# Recognizing a charged helical face of the ribonuclease P protein

A helical surface rich in lysine and glutamate is an awkward thing to bind. Its flexible side chains are well solvated, and a partner must repay the cost of displacing that water while accommodating charges of both signs. The ribonuclease P protein component from Aquificota poses this problem to an antibody Fv.

Target sequence: METLKSPYIRSLLKEGRLIKTDYMIALFRKNNLGRPRFAFIISRKFSKKAVDRNRTKRIIKEALRLYGETLKNMGYDIALIPKKNILGKKTQDLYRDIKLIEKKLEEDAEKIAD

Starting Fv: VH: QVQLQESGPGLVKPSETLSLTCTVSGFSINKFFWHWVRQAPGKGLEWLGVIFQNGNTNYNTPFTSRLTISVDTSKNQFSLKLSSVTAADTAVYYCARSALSPFRHWGQGTLVTVSS VL: EIVLTQSPDFQSVTPKEKVTITCRASQSVFEWLHWYQQKPDQSPKLLIKHVSELVSGIPSRFSGSGSGTDFTLTINSLEAEDAATYYCQQVNGGTFTFGQGTKLEIK

Computed backbone of the complex, before any changes:
Amino acid sequence: METLKSPYIRSLLKEGRLIKTDYMIALFRKNNLGRPRFAFIISRKFSKKAVDRNRTKRIIKEALRLYGETLKNMGYDIALIPKKNILGKKTQDLYRDIKLIEKKLEEDAEKIAD
Amino acid sequence: QVQLQESGPGLVKPSETLSLTCTVSGFSINKFFWHWVRQAPGKGLEWLGVIFQNGNTNYNTPFTSRLTISVDTSKNQFSLKLSSVTAADTAVYYCARSALSPFRHWGQGTLVTVSS
Amino acid sequence: EIVLTQSPDFQSVTPKEKVTITCRASQSVFEWLHWYQQKPDQSPKLLIKHVSELVSGIPSRFSGSGSGTDFTLTINSLEAEDAATYYCQQVNGGTFTFGQGTKLEIK
């Protein structure tokens, strides 16, 4: 999974389009790579416990791997910002979030093609 | 307007390789997703596989050992090769495009008959 | 692998009737289910995307509903031109598989 570098993260957070899902917020912008790049925005404001932050990043990455098979082939830069209610959740609880992100990216791609 | 057109031999001998090309006009093939679907006479639609804009492919499980989908960006075409064909592979073959998931644009289809 | 089972396989219907076609998925597909219409000797045509979103240019007598594993295509007040075969399609895990089809004929 490719990660987005710091200067690109700042512009994405400022200029990206927003998707709200059950357990996270996504900000996205088209790229020309034919593949996604991710930023995981998981700060101490989300949780002061490193174990929480690391586990949250791990379950999000695993959900992307399991449920984002078509997303892997879309050319978008995506920042993922977990909501506090993700604490205690499991990878499978993020299925709907991943599928909603894919649907919104599909809608964006179709508008740009037109 | 995007248009897709299938082309290739209408008759293929058993055990040989079925080879078809989809020519795309009005849209660049290096964007979006490109599919092959077939329909045996009197039967339903069967998705065969996809080639993504990045060149990755995914094939329907029964075809993983026999199917190759490839792209030629210089000709704005993508192709299907299905090896070791039998009479069961007789079908109308369609190409289709999706931005991600619904197939909004289809070719007109081409009949391929597998016969001695 | 996700299997889509449509019901019925075939239905003979009278114009102006309400027609209901079902699609059952072997696993939940969330809202990643689409409906297509195919008339004889024609390519399939997208009718409804994402369960219930009617595609531009499709008559409003077509509607879709459902969630999870059970989905329905409804034709409210059938017209003669609606005689066709209808397919559901799931999109999950990078696969794009179809149900077996439902053929509608006019009585």
């Amino acid at each position: 999974m490719e990660t987005l570098k710091s200067p690109y993260i700042r512009s994405l957070l400022k200029e990206g389009r927003l998707i709200k899902t059950d357990y996270m917020i996504a900000l996205f912008r088209k790229n020309n790579l034919g593949r996604p790049r991710f930023a995981f925005i998981i700060s101490r404001k989300f949780s002061k416990k490193a174990v929480d932050r690391n586990r949250t990043k791990r379950i999000i990455k695993e959900a992307l791997r399991l449920y984002g098979e078509t997303l892997k082939n879309m050319g978008y830069d995506i920042a993922l910002i977990p909501k506090k209610n993700i604490l205690g959740k499991k990878t499978q609880d993020l299925y709907r979030d991943i599928k909603l992100i894919e649907k919104k990216l599909e809608e964006d791609a179709e508008k740009i093609a037109d | 307007q995007v248009q897709l057109q299938e082309s290739g031999p209408g008759l293929v001998k058993p055990s040989e390789t079925l080879s078809l090309t989809c020519t795309v006009s009005g849209f660049s093939i290096n964007k979006f997703f490109w599919h092959w679907v077939r329909q045996a006479p009197g039967k339903g639609l069967e998705w065969l596989g996809v080639i993504f804009q990045n060149g990755n492919t995914n094939y329907n499980t029964p075809f993983t050992s026999r199917l190759t989908i490839s792209v030629d960006t210089s000709k704005n075409q993508f192709s299907l090769k299905l090896s070791s064909v039998t009479a069961a592979d007789t079908a109308v073959y369609y190409c289709a495009r999706s931005a991600l998931s619904p197939f909004r644009h289809w070719g007109q289809g081409t009949l391929v008959t597998v016969s001695s | 692998e996700i299997v889509l089972t449509q019901s019925p396989d075939f239905q003979s219907v009278t114009p102006k009737e309400k027609v209901t076609i079902t699609c059952r998925a072997s696993q939940s597909v969330f809202e990643w289910l689409h409906w297509y219409q195919q008339k004889p000797d024609q390519s399939p045509k997208l009718l409804i995307k994402h369960v219930s979103e009617l595609v531009s240019g499709i008559p409003s007598r077509f509607s879709g509903s459902g969630s999870g594993t059970d989905f329905t295509l409804t034709i409210n007040s059938l017209e003669a031109e609606d005689a066709a075969t209808y397919y559901c399609q799931q999109v999950n895990g990078g696969t794009f598989t179809f149900g077996q089809g439902t053929k509608l004929e006019i009585k």

All structures and binding outcomes here are computed predictions, and none comes from an experiment. Antibody residues are marked HC (heavy chain) or LC (light chain), and unmarked residues belong to the target. Numbering is sequential along each chain. Each mutant is built on and compared with the baseline, the best design so far.

## HC Phe52Arg

HC Phe52, in CDR-H2, rests against Asn73. With arginine in its place the mutant ranks lower, and the baseline stands. Arginine still reaches Asn73 but finds no steady acidic partner, so the cost may lie in desolvating its charge.

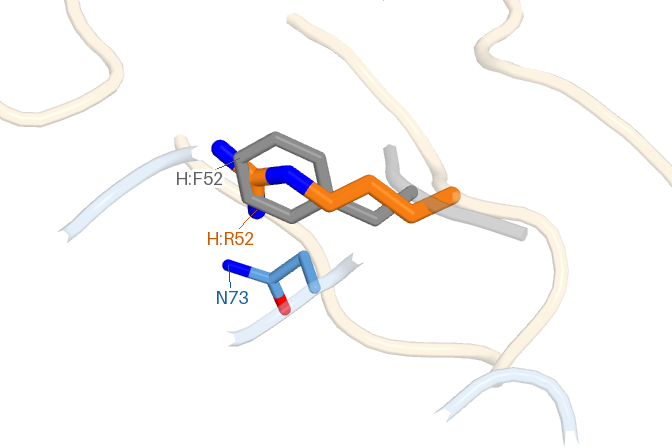
HC Phe52Arg beside Asn73, with the old side chain in gray, the new one in orange and the target in blue. Dashes in these pictures mark polar contacts in a single prediction; the text goes by what most predictions agree on, which may be fewer bonds.

## LC Val91His

LC Val91, in CDR-L3, has no persistent contact with the target. Histidine increases predicted affinity and joins the baseline. It lies against Thr70 and hydrogen bonds to it, as does the backbone of LC Gly94. In this background, the gain may come from giving the loop a foothold.

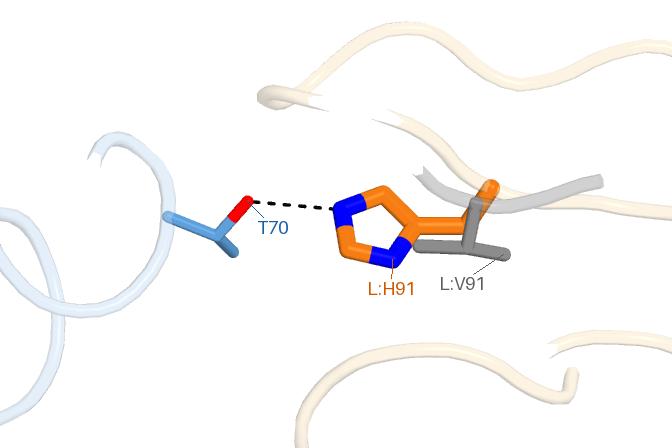
LC Val91His with Thr70.

## HC Pro102Tyr

Tyrosine replaces HC Pro102, a CDR-H3 residue that only grazes Glu106. The predicted effect is positive, and the substitution is kept. The ring lies against Glu106 and Glu110, while HC Arg97 gains a salt bridge to Glu110 and HC Arg104 loses one. A broad ring probably covers the glutamates' methylene groups better than proline can.

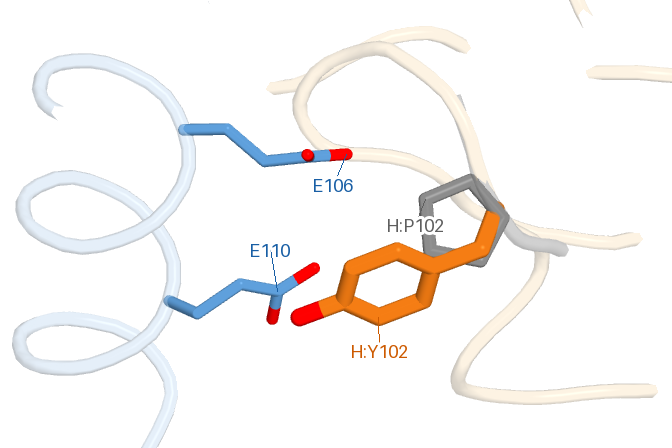
HC Pro102Tyr with Glu106 and Glu110.

## HC Gln53Glu and LC Trp32Phe

HC Gln53 in CDR-H2 touches Gly34, and LC Trp32 in CDR-L1 lies on Glu102 and Lys103. The double mutant ranks higher and becomes the baseline. The glutamate adds a salt bridge to Lys30, and the smaller ring keeps tryptophan's partners. Charge pairing or an easier fit could be responsible, but the comparison cannot separate them.

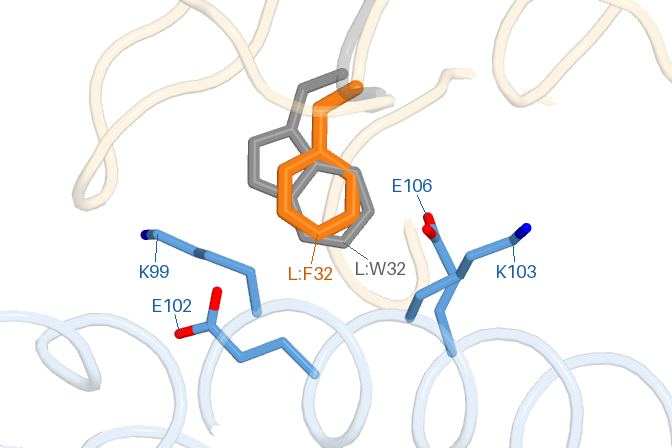
LC Trp32Phe with Lys99, Glu102, Lys103 and Glu106.

## HC Leu100Trp and LC His91Asn

HC Leu100, in CDR-H3, sits among Thr70, Met74, Glu102 and Glu106, with its backbone hydrogen bonded to Glu106. LC His91 bonds to Thr70. Predicted affinity decreases when both are replaced, so neither change is kept. Tryptophan reaches the same neighbors and bonds to Thr70, but loses the backbone bond, while asparagine only brushes Thr70. The bulky indole may displace the loops, though either substitution could contribute.

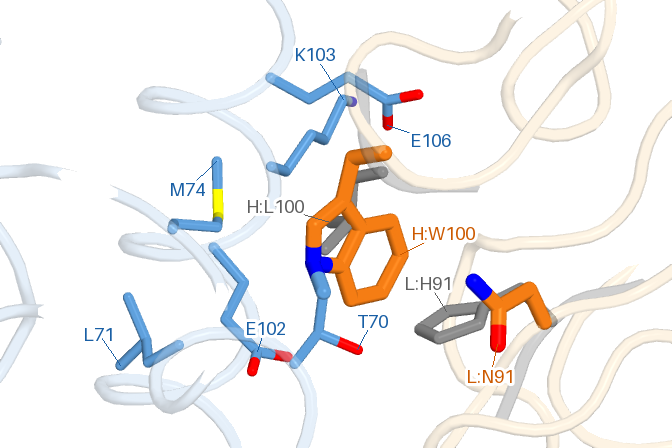
HC Leu100Trp and LC His91Asn with Thr70, Met74, Glu102 and Glu106.

## HC Leu100Ile and LC Phe30Met

The same leucine becomes isoleucine, and methionine replaces LC Phe30, which lies along Lys99, Leu100 and Lys103 of the target. This mutant ranks lower and is set aside. Isoleucine loses Glu102, methionine shifts to Tyr95, Arg96 and Lys99, and CDR-L3 loses its hydrogen bonds to Thr70. Branching near the backbone may fit poorly, or the lost ring may matter.

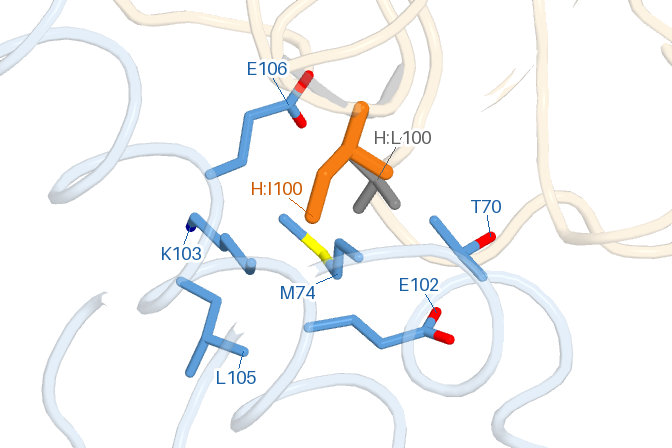
HC Leu100Ile with Thr70, Met74, Glu102 and Glu106.

## LC Gly93Arg

LC Gly93, in CDR-L3, makes only glancing contact with Glu69 and Thr70. Arginine leaves the ranking about unchanged, so glycine stays. The new side chain forms a salt bridge with Glu69 and bonds to the Leu66 backbone, perhaps just repaying the cost of immobilizing it.

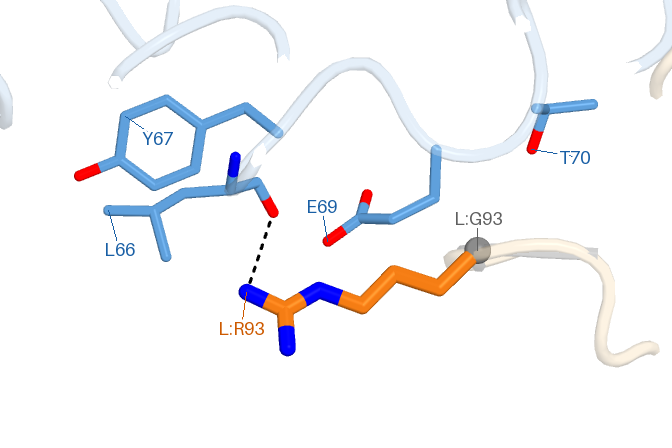
LC Gly93Arg with Leu66, Tyr67, Glu69 and Thr70.

## HC Lys31Asp and LC Gly93Asn

That glycine now becomes asparagine, while aspartate replaces HC Lys31, a CDR-H1 residue that skims Lys30 and Asn32. Together they have a positive predicted effect, and both are carried forward. The aspartate pairs with Lys30. The asparagine bonds to the backbones of Leu66 and Glu69 and rests on Tyr67 and Glu69. Turning repulsion into attraction is a plausible cause, although neither substitution is tested alone.

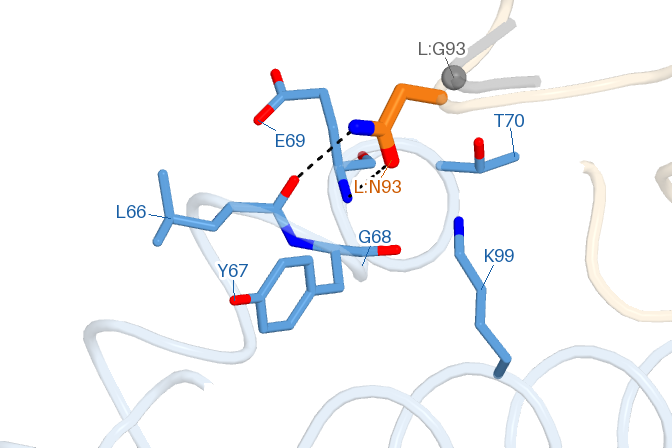
LC Gly93Asn with Leu66, Tyr67, Glu69 and Thr70.

## HC Tyr102Phe

Phenylalanine removes the hydroxyl from HC Tyr102, which covers Glu106 and Glu110. Predicted affinity is essentially unchanged, and tyrosine remains. The same contacts persist, suggesting that the ring is the useful part.

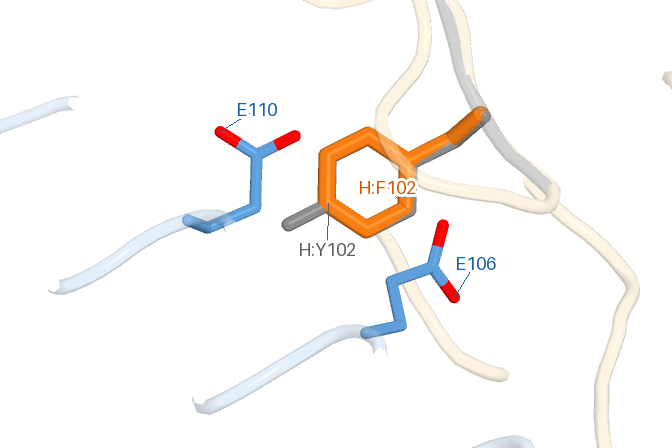
HC Tyr102Phe with Glu106 and Glu110.

## HC Glu53Gln and LC His91Gly

HC Glu53 pairs with Lys30, and LC His91 bonds to Thr70. With glutamine and glycine, the mutant ranks about level and is not adopted. Both interactions vanish, though glutamine keeps the bonds to the Asn73 and Gly75 backbones. HC Asp31 and LC Asn93 may now secure these regions well enough.

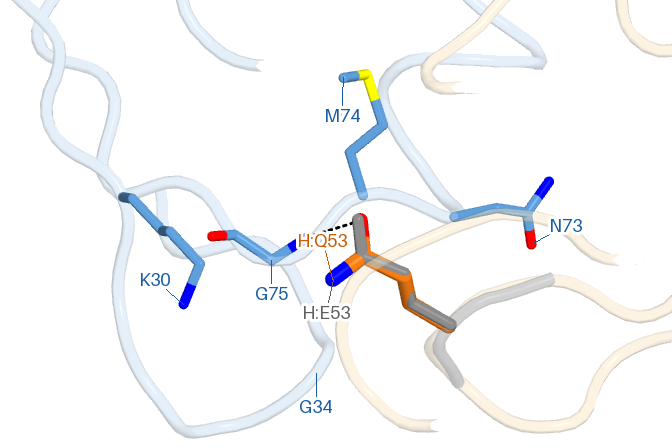
HC Glu53Gln with Lys30, Gly34, Asn73, Met74 and Gly75.

## LC His91Glu

Glutamate takes the place of the histidine on Thr70. The predicted effect is neutral, and the baseline holds. The Thr70 contact is lost, and the new carboxylate lies near Glu102. These contacts do not explain the tolerance, but histidine again appears dispensable in this background.

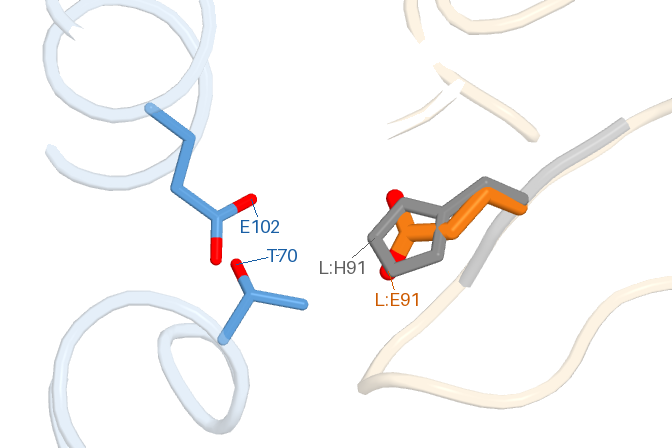
LC His91Glu with Thr70 and Glu102.

## LC Phe32Val

LC Phe32 spans Lys99, Glu102 and Lys103. Shrinking it to valine makes little difference to the ranking, and phenylalanine is retained. Valine has no lasting target contact, so the ring's packing probably contributes little net benefit.

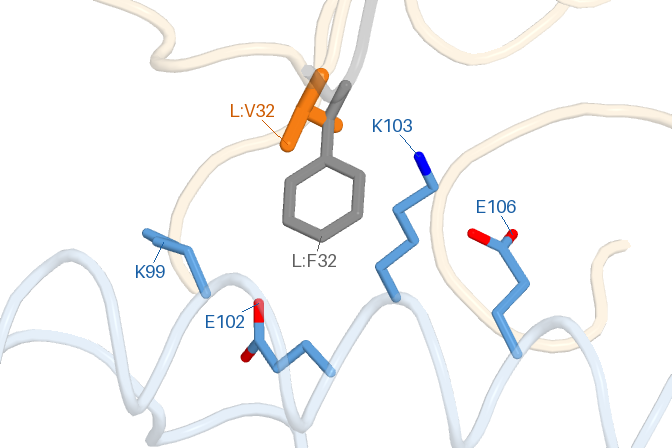
LC Phe32Val with Lys99, Glu102, Lys103 and Glu106.

## HC Phe52Leu and HC Leu100Pro

Leucine replaces HC Phe52 against Asn73, and proline replaces HC Leu100 between the helices bearing Thr70 and Glu106. Predicted affinity decreases sharply, and the pair is discarded. HC Leu52 still touches Asn73, but proline loses Glu102 and the backbone bond to Glu106. CDR-H2 also loses bonds to the Lys72 and Asn73 backbones. Proline's lack of an amide hydrogen is a likely factor, though its share is not isolated.

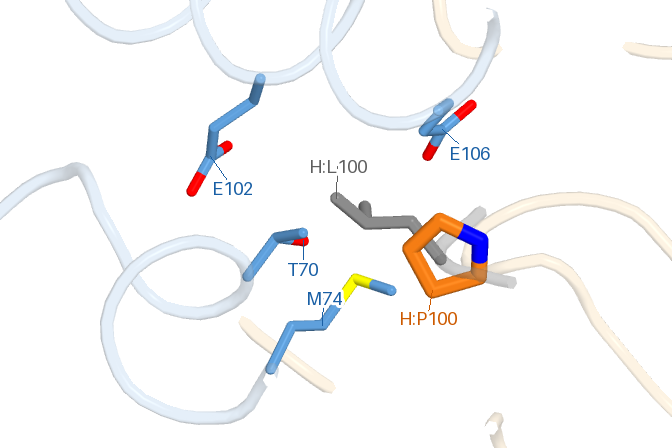
HC Leu100Pro with Thr70, Met74, Glu102 and Glu106.

## HC Phe32Leu and LC Ser28Ile

In CDR-H1, HC Phe32 covers Ala109 and Ala113, and in CDR-L1, LC Ser28 hydrogen bonds to Tyr95. The double mutant ranks alongside the baseline, which stays. Both new residues merely brush those partners, while HC Ala99 gains contact with Ala109. These peripheral interactions seem to be replaceable.

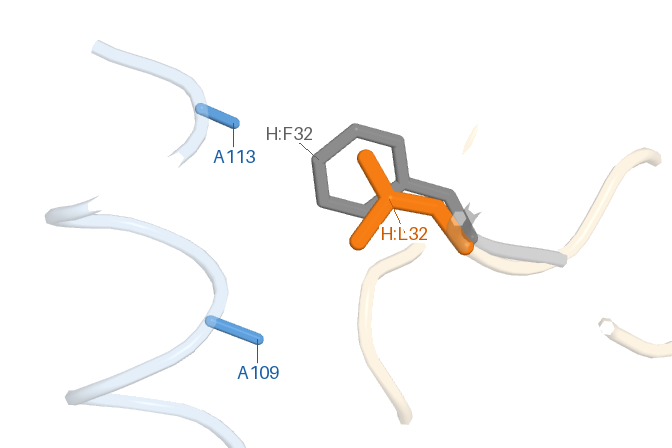
HC Phe32Leu with Ala109 and Ala113.

## HC Glu53Gln

HC Glu53, a partner of Lys30, now reverts to glutamine alone. No clear change in predicted affinity follows, and glutamate is kept. Glutamine preserves the position's contacts except for the salt bridge, which may be redundant beside HC Asp31.

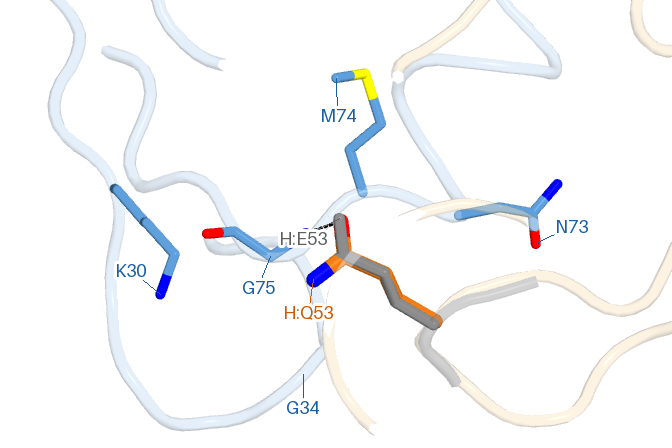
HC Glu53Gln with Lys30, Gly34, Asn73, Met74 and Gly75.

## HC Arg104Lys and LC Asn93Leu

HC Arg104, in CDR-H3, scarcely reaches Glu110, while LC Asn93 bonds to the Leu66 and Glu69 backbones. Replacing both has a neutral predicted effect, leaving the baseline in place. Lysine pairs with Asp114, and leucine keeps the packing on Tyr67 and Glu69 without the hydrogen bonds. Either both changes are minor or they offset each other.

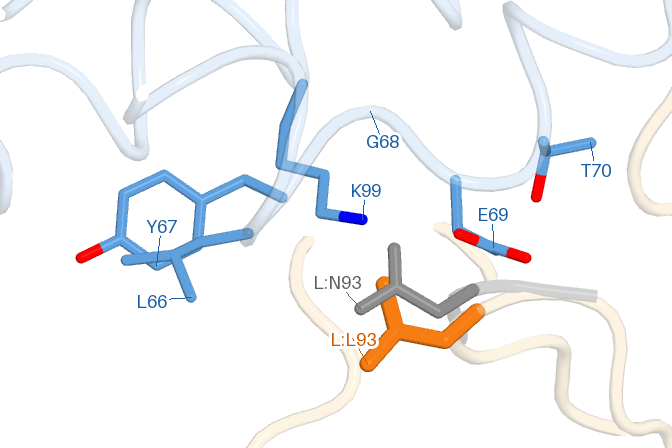
LC Asn93Leu with Leu66, Tyr67, Glu69 and Thr70.

## HC Leu100Met

Methionine replaces HC Leu100 amid Thr70, Met74, Glu102 and Glu106. The mutant ranks about the same, and leucine stays. Methionine retains these neighbors and the backbone bond to Glu106. Tryptophan, isoleucine and proline each lose part of that set, so a flexible chain unbranched near the backbone may fit best.

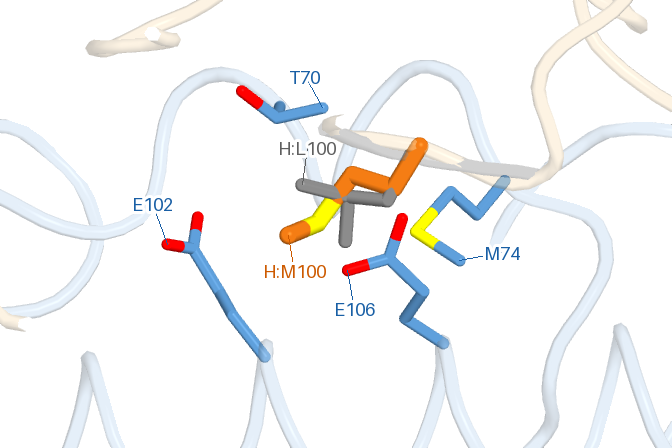
HC Leu100Met with Thr70, Met74, Glu102 and Glu106.

## The resulting Fv

The best design carries HC Lys31Asp, HC Gln53Glu, HC Pro102Tyr, LC Trp32Phe, LC Val91His and LC Gly93Asn. It ranks far higher than the starting Fv, and its interface is predicted with confidence.

Final Fv: VH: QVQLQESGPGLVKPSETLSLTCTVSGFSINDFFWHWVRQAPGKGLEWLGVIFENGNTNYNTPFTSRLTISVDTSKNQFSLKLSSVTAADTAVYYCARSALSYFRHWGQGTLVTVSS VL: EIVLTQSPDFQSVTPKEKVTITCRASQSVFEFLHWYQQKPDQSPKLLIKHVSELVSGIPSRFSGSGSGTDFTLTINSLEAEDAATYYCQQHNNGTFTFGQGTKLEIK

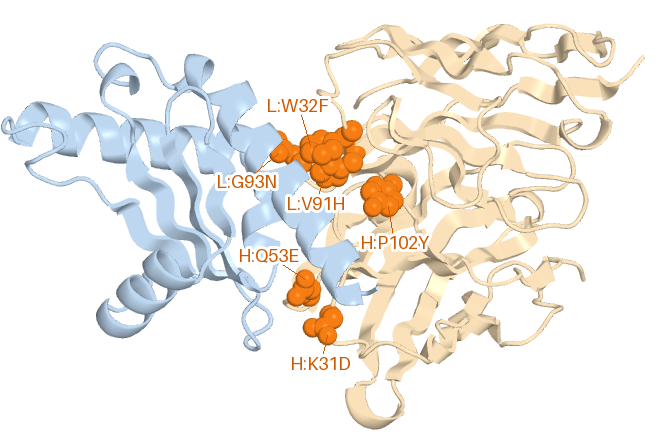
The final complex, with the target in pale blue, the Fv in pale orange and side chains that differ from the start as orange spheres.

## What this target wants from a binder

The predictions favor an interface centered on CDR-H3. HC position 100 suits leucine or methionine, lodged among Thr70, Met74, Glu102 and Glu106 with its backbone free to bond to Glu106. HC position 102 suits an aromatic ring over Glu106 and Glu110, with or without a hydroxyl.

Around this center, the predictions favor an acidic residue facing Lys30, and with aspartate at HC position 31, either glutamate or glutamine serves at HC position 53. They also favor a CDR-L3 foothold between Leu66 and Thr70, supplied here by LC His91 and LC Asn93, although neither appears essential when the other is present. LC positions 28 and 32 and HC position 32 tolerate lost contacts.

The predictions argue against arginine at HC position 52 and, on the evidence of double mutants only, against proline, tryptophan or isoleucine at HC position 100. On this charged surface, an extra modelled salt bridge does not by itself ensure higher predicted affinity.